The target is acyl carrier protein from Pseudomonas.

Target sequence: MDNEALRNKLNVMIAEQLGISEQEVSRGYGGYGHTLENLGADEYDIISLLMALSGEFGISISDEDAQTLDTPKAIYEYILKQTKG

Starting binder sequence: SSVEWIQQNRQRIYSENLSLEELRGILDELEELFEEFLEEAAADIEEAEEAGDEEAVRAAEWAALFEFSQFMSMFGHLERVIAKKEAEEQ

Predicted structure:
Amino acid sequence: MDNEALRNKLNVMIAEQLGISEQEVSRGYGGYGHTLENLGADEYDIISLLMALSGEFGISISDEDAQTLDTPKAIYEYILKQTKG
Amino acid sequence: SSVEWIQQNRQRIYSENLSLEELRGILDELEELFEEFLEEAAADIEEAEEAGDEEAVRAAEWAALFEFSQFMSMFGHLERVIAKKEAEEQ
């Protein structure tokens, strides 16, 4: 899966979990105050999302790493690192 | 499925101007789905345990936790939206 395809798939997964548009998720890559929380995520949204990501990409996300995954960009970079080496 | 229903309604409660009657109807359905989920998840885990299949038990527990998290999120969001709607109508 190339980087654009990965990003698009991630955007769909985030949008579905949070009940927002993929366009709104894409604005979350801007960095400034664009956390999952600012996009409307609560604790259970984040748990569900990370579980879905683990299942989809066949990765294990430690509690320590999960604490760093607070924006769509952080998640994208993490998945990229874990799946492409 | 319950997850698909939750995801569809998660968007609706924020993007549509639903009445209190409509919001409370969604909450009632969510409560019914949650009760059904609890029974189904327990049965799925028990079935896997009876088969002696440790991988199936872990998969059933993972699926139950995922779906449980979806319900808890939706309950929290729906309660928040209802409270805001009630405040607006006072």

Every structure and every change in binding described here is a computational prediction, with nothing measured in the lab.

## Mutant 1: Gln70Met/His77Phe

The starting binder is the first template. On its third helix, Gln70 hydrogen-bonds to the target's Gln17, and His77 to the target's Asp45. With Gln70Met/His77Phe, it is predicted to bind far more weakly, and no reliable complex emerges. Both new side chains are hydrophobic, so the likely cost is leaving polar target groups without partners.

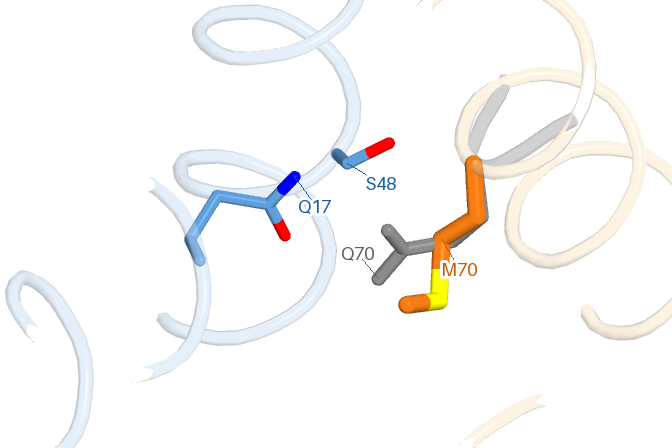
Gln70Met overlaid on the template's pose near target Gln17 and Ser48, with the old side chain gray, the new one orange and target residues blue. Only one of the repeated predictions is pictured each time, with dashes for its possible hydrogen bonds; only those that persist from model to model count as bonds in the text.

## Mutant 2: Arg10Tyr/Met72Val

Arg10, on the binder's first helix, hydrogen-bonds to the backbone of target Gln17 and Leu18, rests against Leu18 and forms a salt bridge with target Asp45. Met72, on the third helix, lies against target Tyr44. Predicted binding is much weaker for Arg10Tyr/Met72Val, whose placement is uncertain. Tyrosine cannot form the salt bridge and valine has less reach than methionine, so either could be responsible.

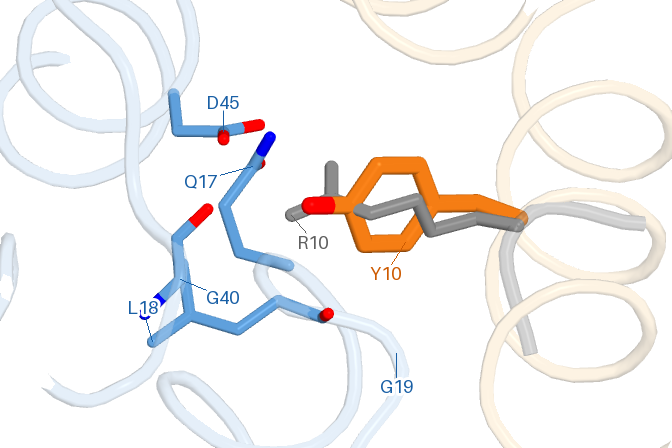
Arg10Tyr overlaid on the template's pose, with target Gln17, Leu18 and Asp45.

## Mutant 3: Arg10His/Gln11Val

Arg10His/Gln11Val changes the same arginine and its neighbor, which only grazes target Gly19. This mutant is predicted to bind far more weakly, with no convincing position on the target. Histidine is shorter than arginine and mostly uncharged, so it probably cannot bridge the target's backbone and Asp45.

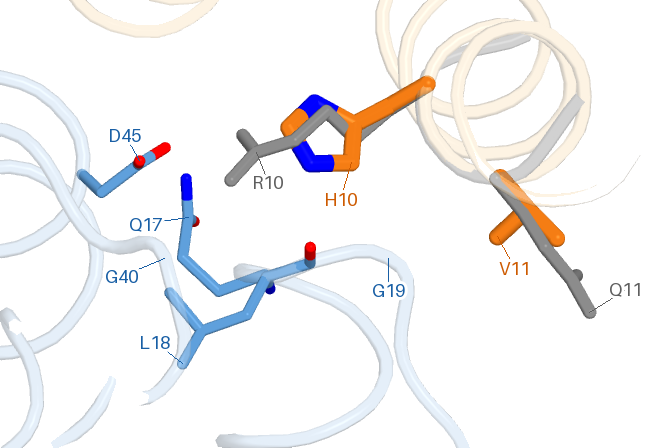
Arg10His/Gln11Val overlaid on the template's pose, with target Gln17, Leu18, Gly19 and Asp45.

## Mutant 4: Arg10Asp/Gln11Met

Arg10Asp/Gln11Met again replaces the salt-bridging arginine and the glutamine beside target Gly19. The model expects much weaker binding and finds no dependable arrangement. Aspartate would put a negative charge near target Asp45, plausibly turning attraction into repulsion. Methionine's own effect is unknown.

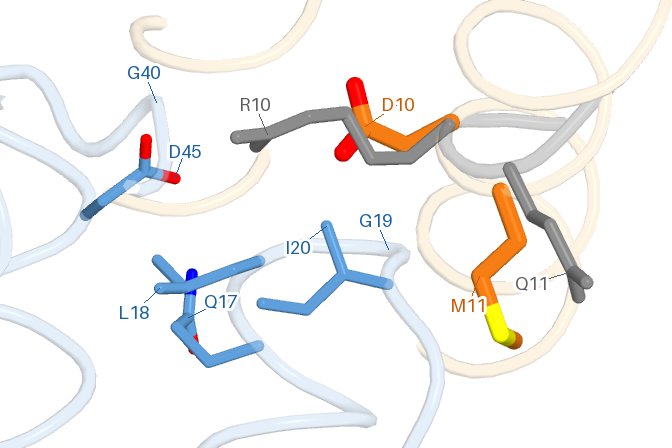
Arg10Asp/Gln11Met overlaid on the template's pose, with target Gln17, Leu18, Gly19 and Asp45.

## Mutant 5: Gln7Pro/Ser73Arg

Binder Gln7, on the first helix, brushes target Glu16. Ser73, on the third, sits against target Tyr44 and hydrogen-bonds to target Asp45. Gln7Pro/Ser73Arg is predicted to bind far more weakly, and its docking is unresolved. Proline may disrupt the helix, while arginine may be too large for the serine's place despite the acidic surroundings.

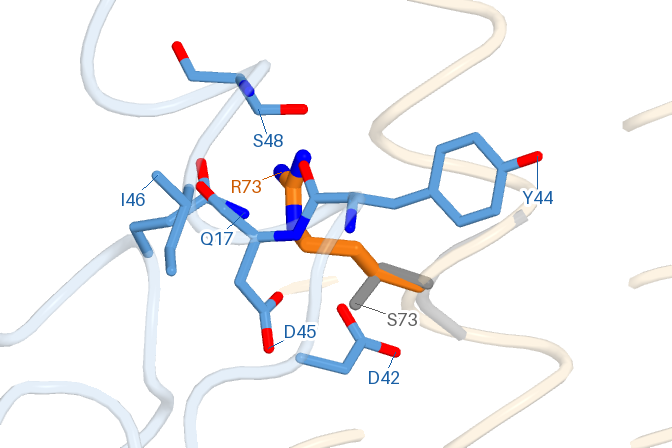
Ser73Arg overlaid on the template's pose, with target Asp42, Tyr44 and Asp45.

## Mutant 6: Arg10His/Ser73Ala

Arg10His/Ser73Ala alters two binder residues that share a partner, target Asp45. Predicted binding is again much weaker, without a trustworthy complex. Alanine is small enough to fit but has no hydroxyl, so together the edits probably remove both a hydrogen bond and a salt bridge from that aspartate.

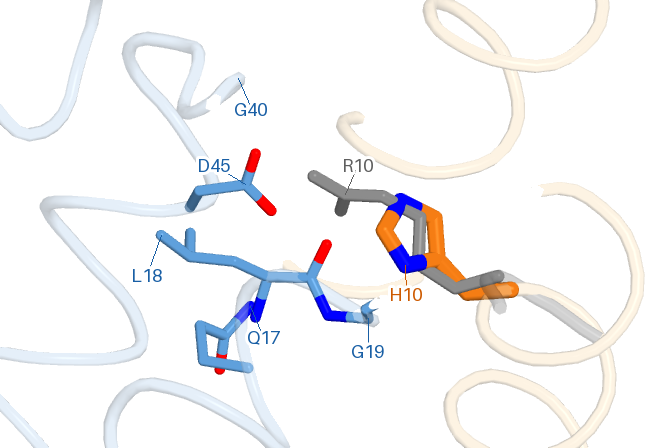
Arg10His overlaid on the template's pose, with target Gln17, Leu18 and Asp45.

## Mutant 7: Gln7Arg/Tyr14Gln

On the binder's first helix, Gln7 skims target Glu16 and Tyr14 has no consistent partner. Gln7Arg/Tyr14Gln is predicted to bind more tightly and becomes the template.

Arg7 still only skims Glu16, while Gln14 lightly touches target Gly19, Ile20 and Glu24. Elsewhere, binder Ser73 settles against target Asp45, and binder His77 loses its hydrogen bond to it. These small shifts do not clearly explain the gain, though added positive charge may suit this acidic target.

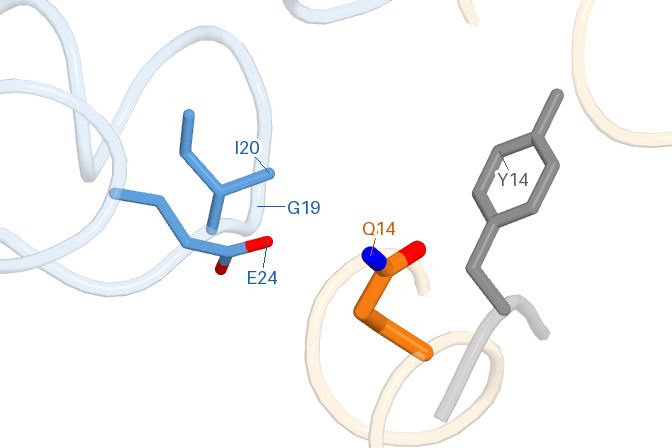
Tyr14Gln beside target Gly19, Ile20 and Glu24.

## Mutant 8: Ser69Leu

Ser69, on the binder's third helix, lies against target Tyr44 and Ile47. Ser69Leu is predicted to bind more tightly, and the edit is carried forward.

Leucine keeps both contacts and also reaches target Ser48. A larger nonpolar side chain probably covers this hydrophobic patch better. The rest of the binder adjusts too: Gln11 rests on target Gly19, Gln14 hydrogen-bonds to the backbone of target Leu18, and Gln70 bonds to target Ser48. Binder Ser73 packs less closely against target Tyr44 and Asp45.

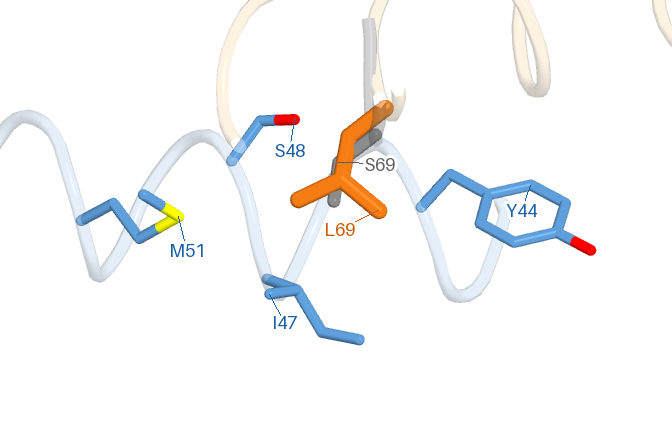
Ser69Leu among target Tyr44, Ile47, Ser48 and Met51.

## Mutant 9: Gln11Arg/Leu65Val

Binder Gln11 now rests on target Gly19, and Leu65, on the third helix, meets target Met51. Gln11Arg/Leu65Val is predicted to bind more tightly still, making it the new template. Both new residues keep the old partners, so the contacts offer no explanation. Extra positive charge or a better fit against Met51 could contribute, but neither edit is tested alone.

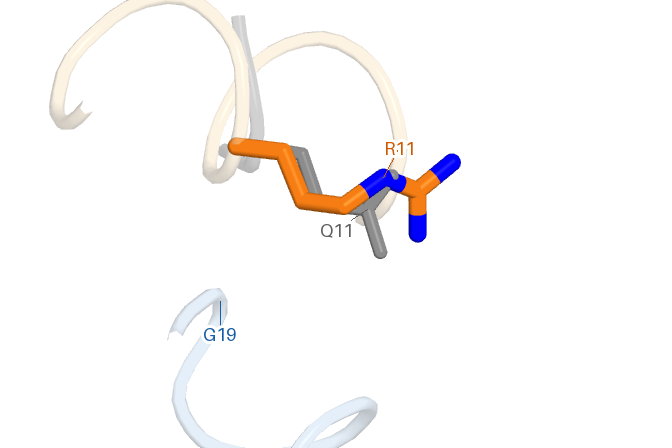
Gln11Arg next to target Gly19.

## Mutant 10: Arg11Phe

Arg11Phe puts an aromatic ring where the binder's arginine lies on target Gly19. Predicted binding is essentially unchanged, and the template keeps Arg11. Phenylalanine covers Gly19 and extends to target Ile20. Positive charge therefore seems optional here, perhaps because extra packing can make up for it.

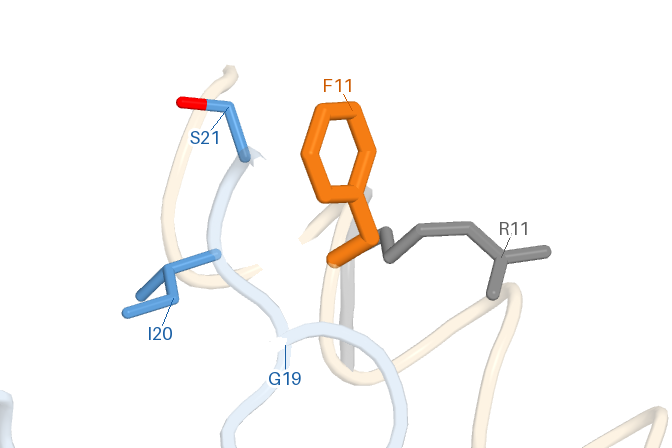
Arg11Phe beside target Gly19, Ile20 and Ser21.

## Mutant 11: Arg7Glu/Arg10Ile

Binder Arg7 has only a glancing contact with target Glu16, whereas Arg10 holds target Gln17, Leu18 and Asp45. Arg7Glu/Arg10Ile is predicted to bind far more weakly, with no settled position. Isoleucine cannot make the arginine's polar contacts, and glutamate may be repelled by Glu16.

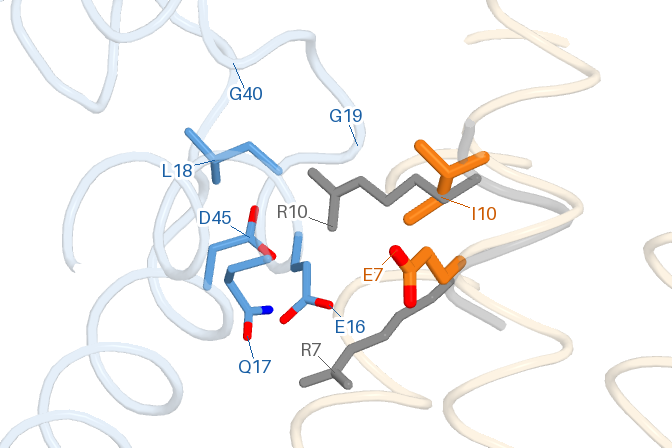
Arg7Glu/Arg10Ile overlaid on the template's pose, with target Glu16, Gln17, Leu18 and Asp45.

## Mutant 12: Arg7Gly

Arg7Gly removes the binder side chain that brushes target Glu16. The mutant is predicted to bind more weakly, so Arg7 stays. Glycine makes no lasting contact with the target. Since the original contact is so light, the cost may come from lost long-range attraction or from glycine's tendency to loosen a helix.

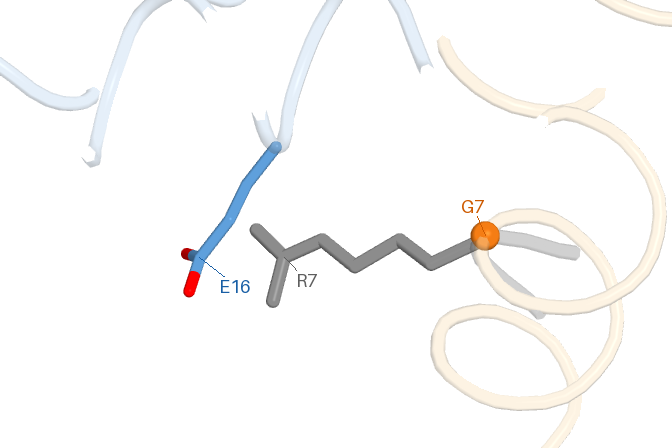
Arg7Gly near target Glu16.

## Mutant 13: Leu69Lys

In the template, Leu69 nestles against target Tyr44 and Ile47. With Leu69Lys, predicted binding is much weaker and the complex is poorly defined. Burying a charge against this hydrophobic patch is probably costly, even on a negatively charged target. Of serine, leucine and lysine, the nonpolar residue fares best.

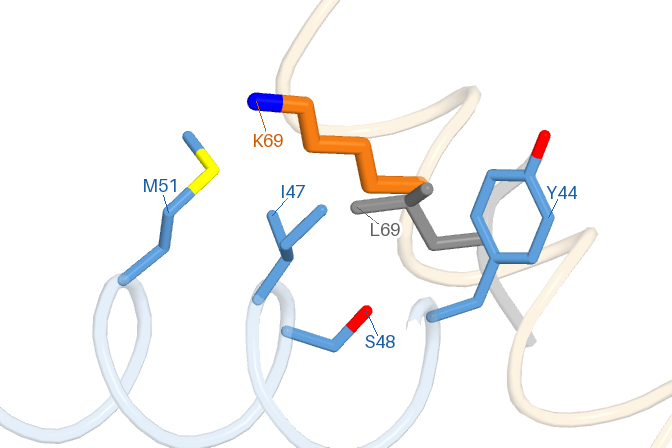
Leu69Lys among target Tyr44, Ile47, Ser48 and Met51.

## Mutant 14: Arg10Leu/Phe66Leu

Arg10Leu/Phe66Leu replaces the binder arginine linking target Gln17, Leu18 and Asp45, along with a third-helix ring that lies over target Ser48 and Met51. It is predicted to bind far more weakly and cannot be placed reliably. Leucine at position 10 offers no side-chain hydrogen bonds or charge, a likely cause, though reduced coverage at position 66 could add to the loss.

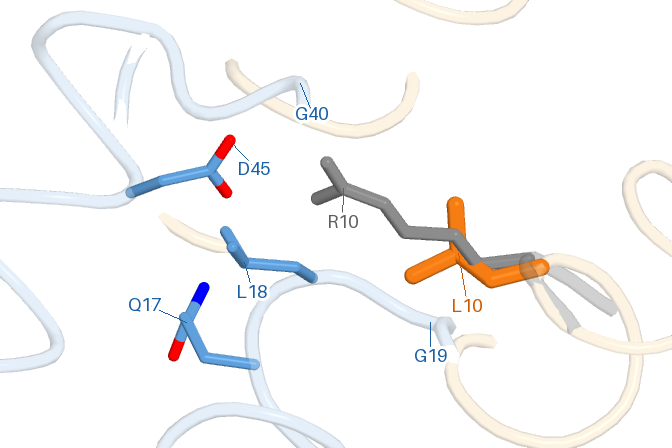
Arg10Leu overlaid on the template's pose, with target Gln17, Leu18 and Asp45.

## Mutant 15: Gln14Leu/Ser73Tyr

Binder Gln14 hydrogen-bonds to the backbone of target Leu18, and Ser73 now bonds to both Asp42 and Asp45 of the target. The prediction for Gln14Leu/Ser73Tyr is much weaker binding, with no clear docking. Leucine cannot replace the glutamine's bond, and tyrosine probably crowds the aspartates while holding its hydroxyl too far out.

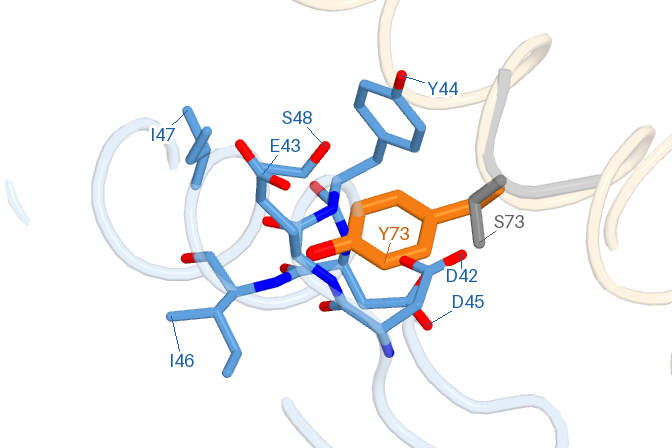
Ser73Tyr overlaid on the template's pose, with target Asp42, Tyr44 and Asp45.

## Mutant 16: Trp62Ile/Phe66Tyr

On the binder's third helix, Trp62 and Phe66 both lean on target Met51, and Phe66 also covers target Ser48. Trp62Ile/Phe66Tyr is predicted to bind about as tightly as the template, which is retained. Ile62 only just reaches Met51, and Tyr66 keeps Ser48 alone. This end of the interface appears forgiving, perhaps because binder Val65 still covers Met51.

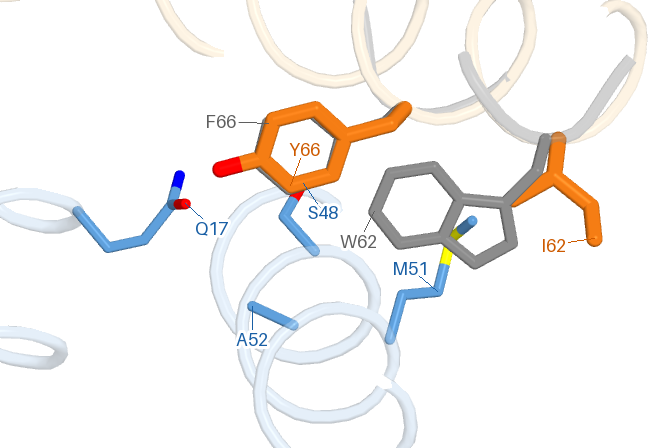
Trp62Ile/Phe66Tyr with target Ser48, Met51 and Ala52.

## Mutant 17: Arg11Glu

Arg11Glu reverses the charge of the binder residue lying on target Gly19. This mutant is predicted to bind far more weakly. Glu11 hardly reaches Gly19, and binder Gln14 loses its bond to the backbone of target Leu18. Glutamine, arginine and phenylalanine are all accepted here, which suggests that the acidic target repels the negative charge.

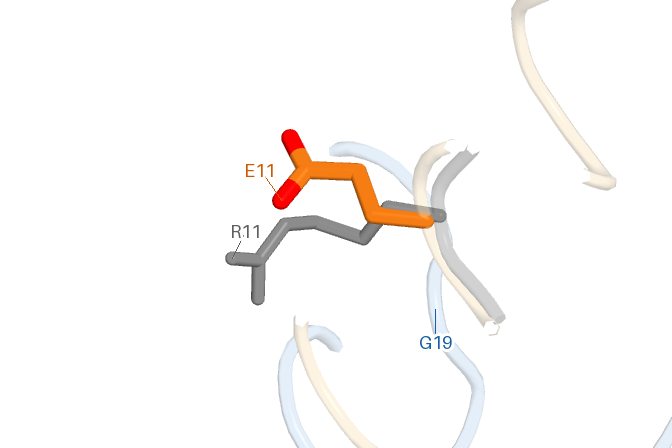
Arg11Glu next to target Gly19.

## Mutant 18: Arg11Leu/Gln14Asp

Arg11Leu/Gln14Asp changes the binder's contact with target Gly19 and its hydrogen bond to the backbone of target Leu18. Predicted binding is much weaker, and no credible complex forms. Because position 11 accepts hydrophobic phenylalanine, aspartate is the likelier cause: it is shorter than glutamine, negatively charged and unable to donate a hydrogen bond. The pairing leaves this unproven.

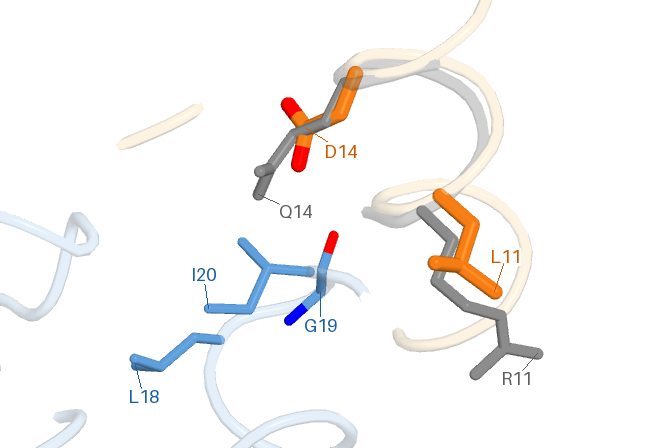
Arg11Leu/Gln14Asp overlaid on the template's pose, with target Leu18, Gly19 and Ile20.

## What this target wants from a binder

The best design is mutant 9, which carries Gln7Arg/Gln11Arg/Tyr14Gln/Leu65Val/Ser69Leu. It has a confidently modelled interface and is predicted to bind far more tightly than the starting binder.

Final binder sequence: SSVEWIRQNRRRIQSENLSLEELRGILDELEELFEEFLEEAAADIEEAEEAGDEEAVRAAEWAAVFEFLQFMSMFGHLERVIAKKEAEEQ

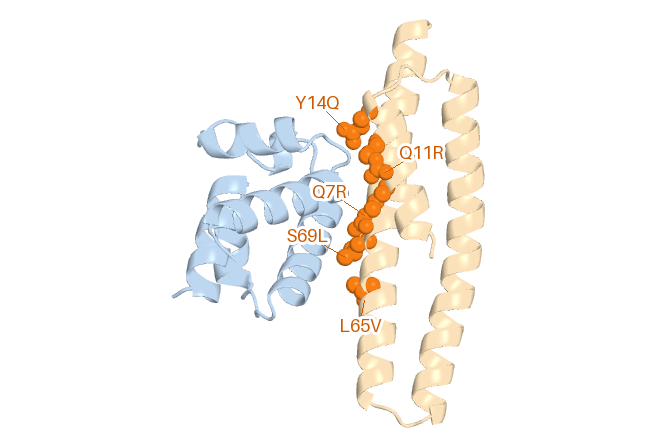
The final complex, with the target pale blue, the binder pale orange and side chains that differ from the start as orange spheres.

The predictions favor a polar network spanning two binder helices. Arg10 links the backbone of target Gln17 and Leu18 to target Asp45, and small, hydroxyl-bearing Ser73 bonds to target Asp42 and Asp45. Every mutant replacing either has much weaker predicted binding, although each also carries a second edit. Binder glutamines complete the network, with Gln14 bonding to the backbone of target Leu18 and Gln70 to target Gln17 and Ser48.

Beside this network, the predictions favor nonpolar packing. Leucine at binder position 69 covers target Tyr44 and Ile47 and is the clearest single gain, with Met72 also lying on Tyr44. Binder positions 62, 65 and 66 cover target Met51 and allow some variety in hydrophobic or aromatic side chains. On the first helix, position 11 takes arginine or phenylalanine about equally well, and position 7 prefers arginine to glycine.

The predictions argue against acidic side chains on the target-facing side of the first helix, most clearly at position 11, and against burying a charge at position 69. Bulky residues at position 73 and helix-breaking residues at position 7 also look best avoided.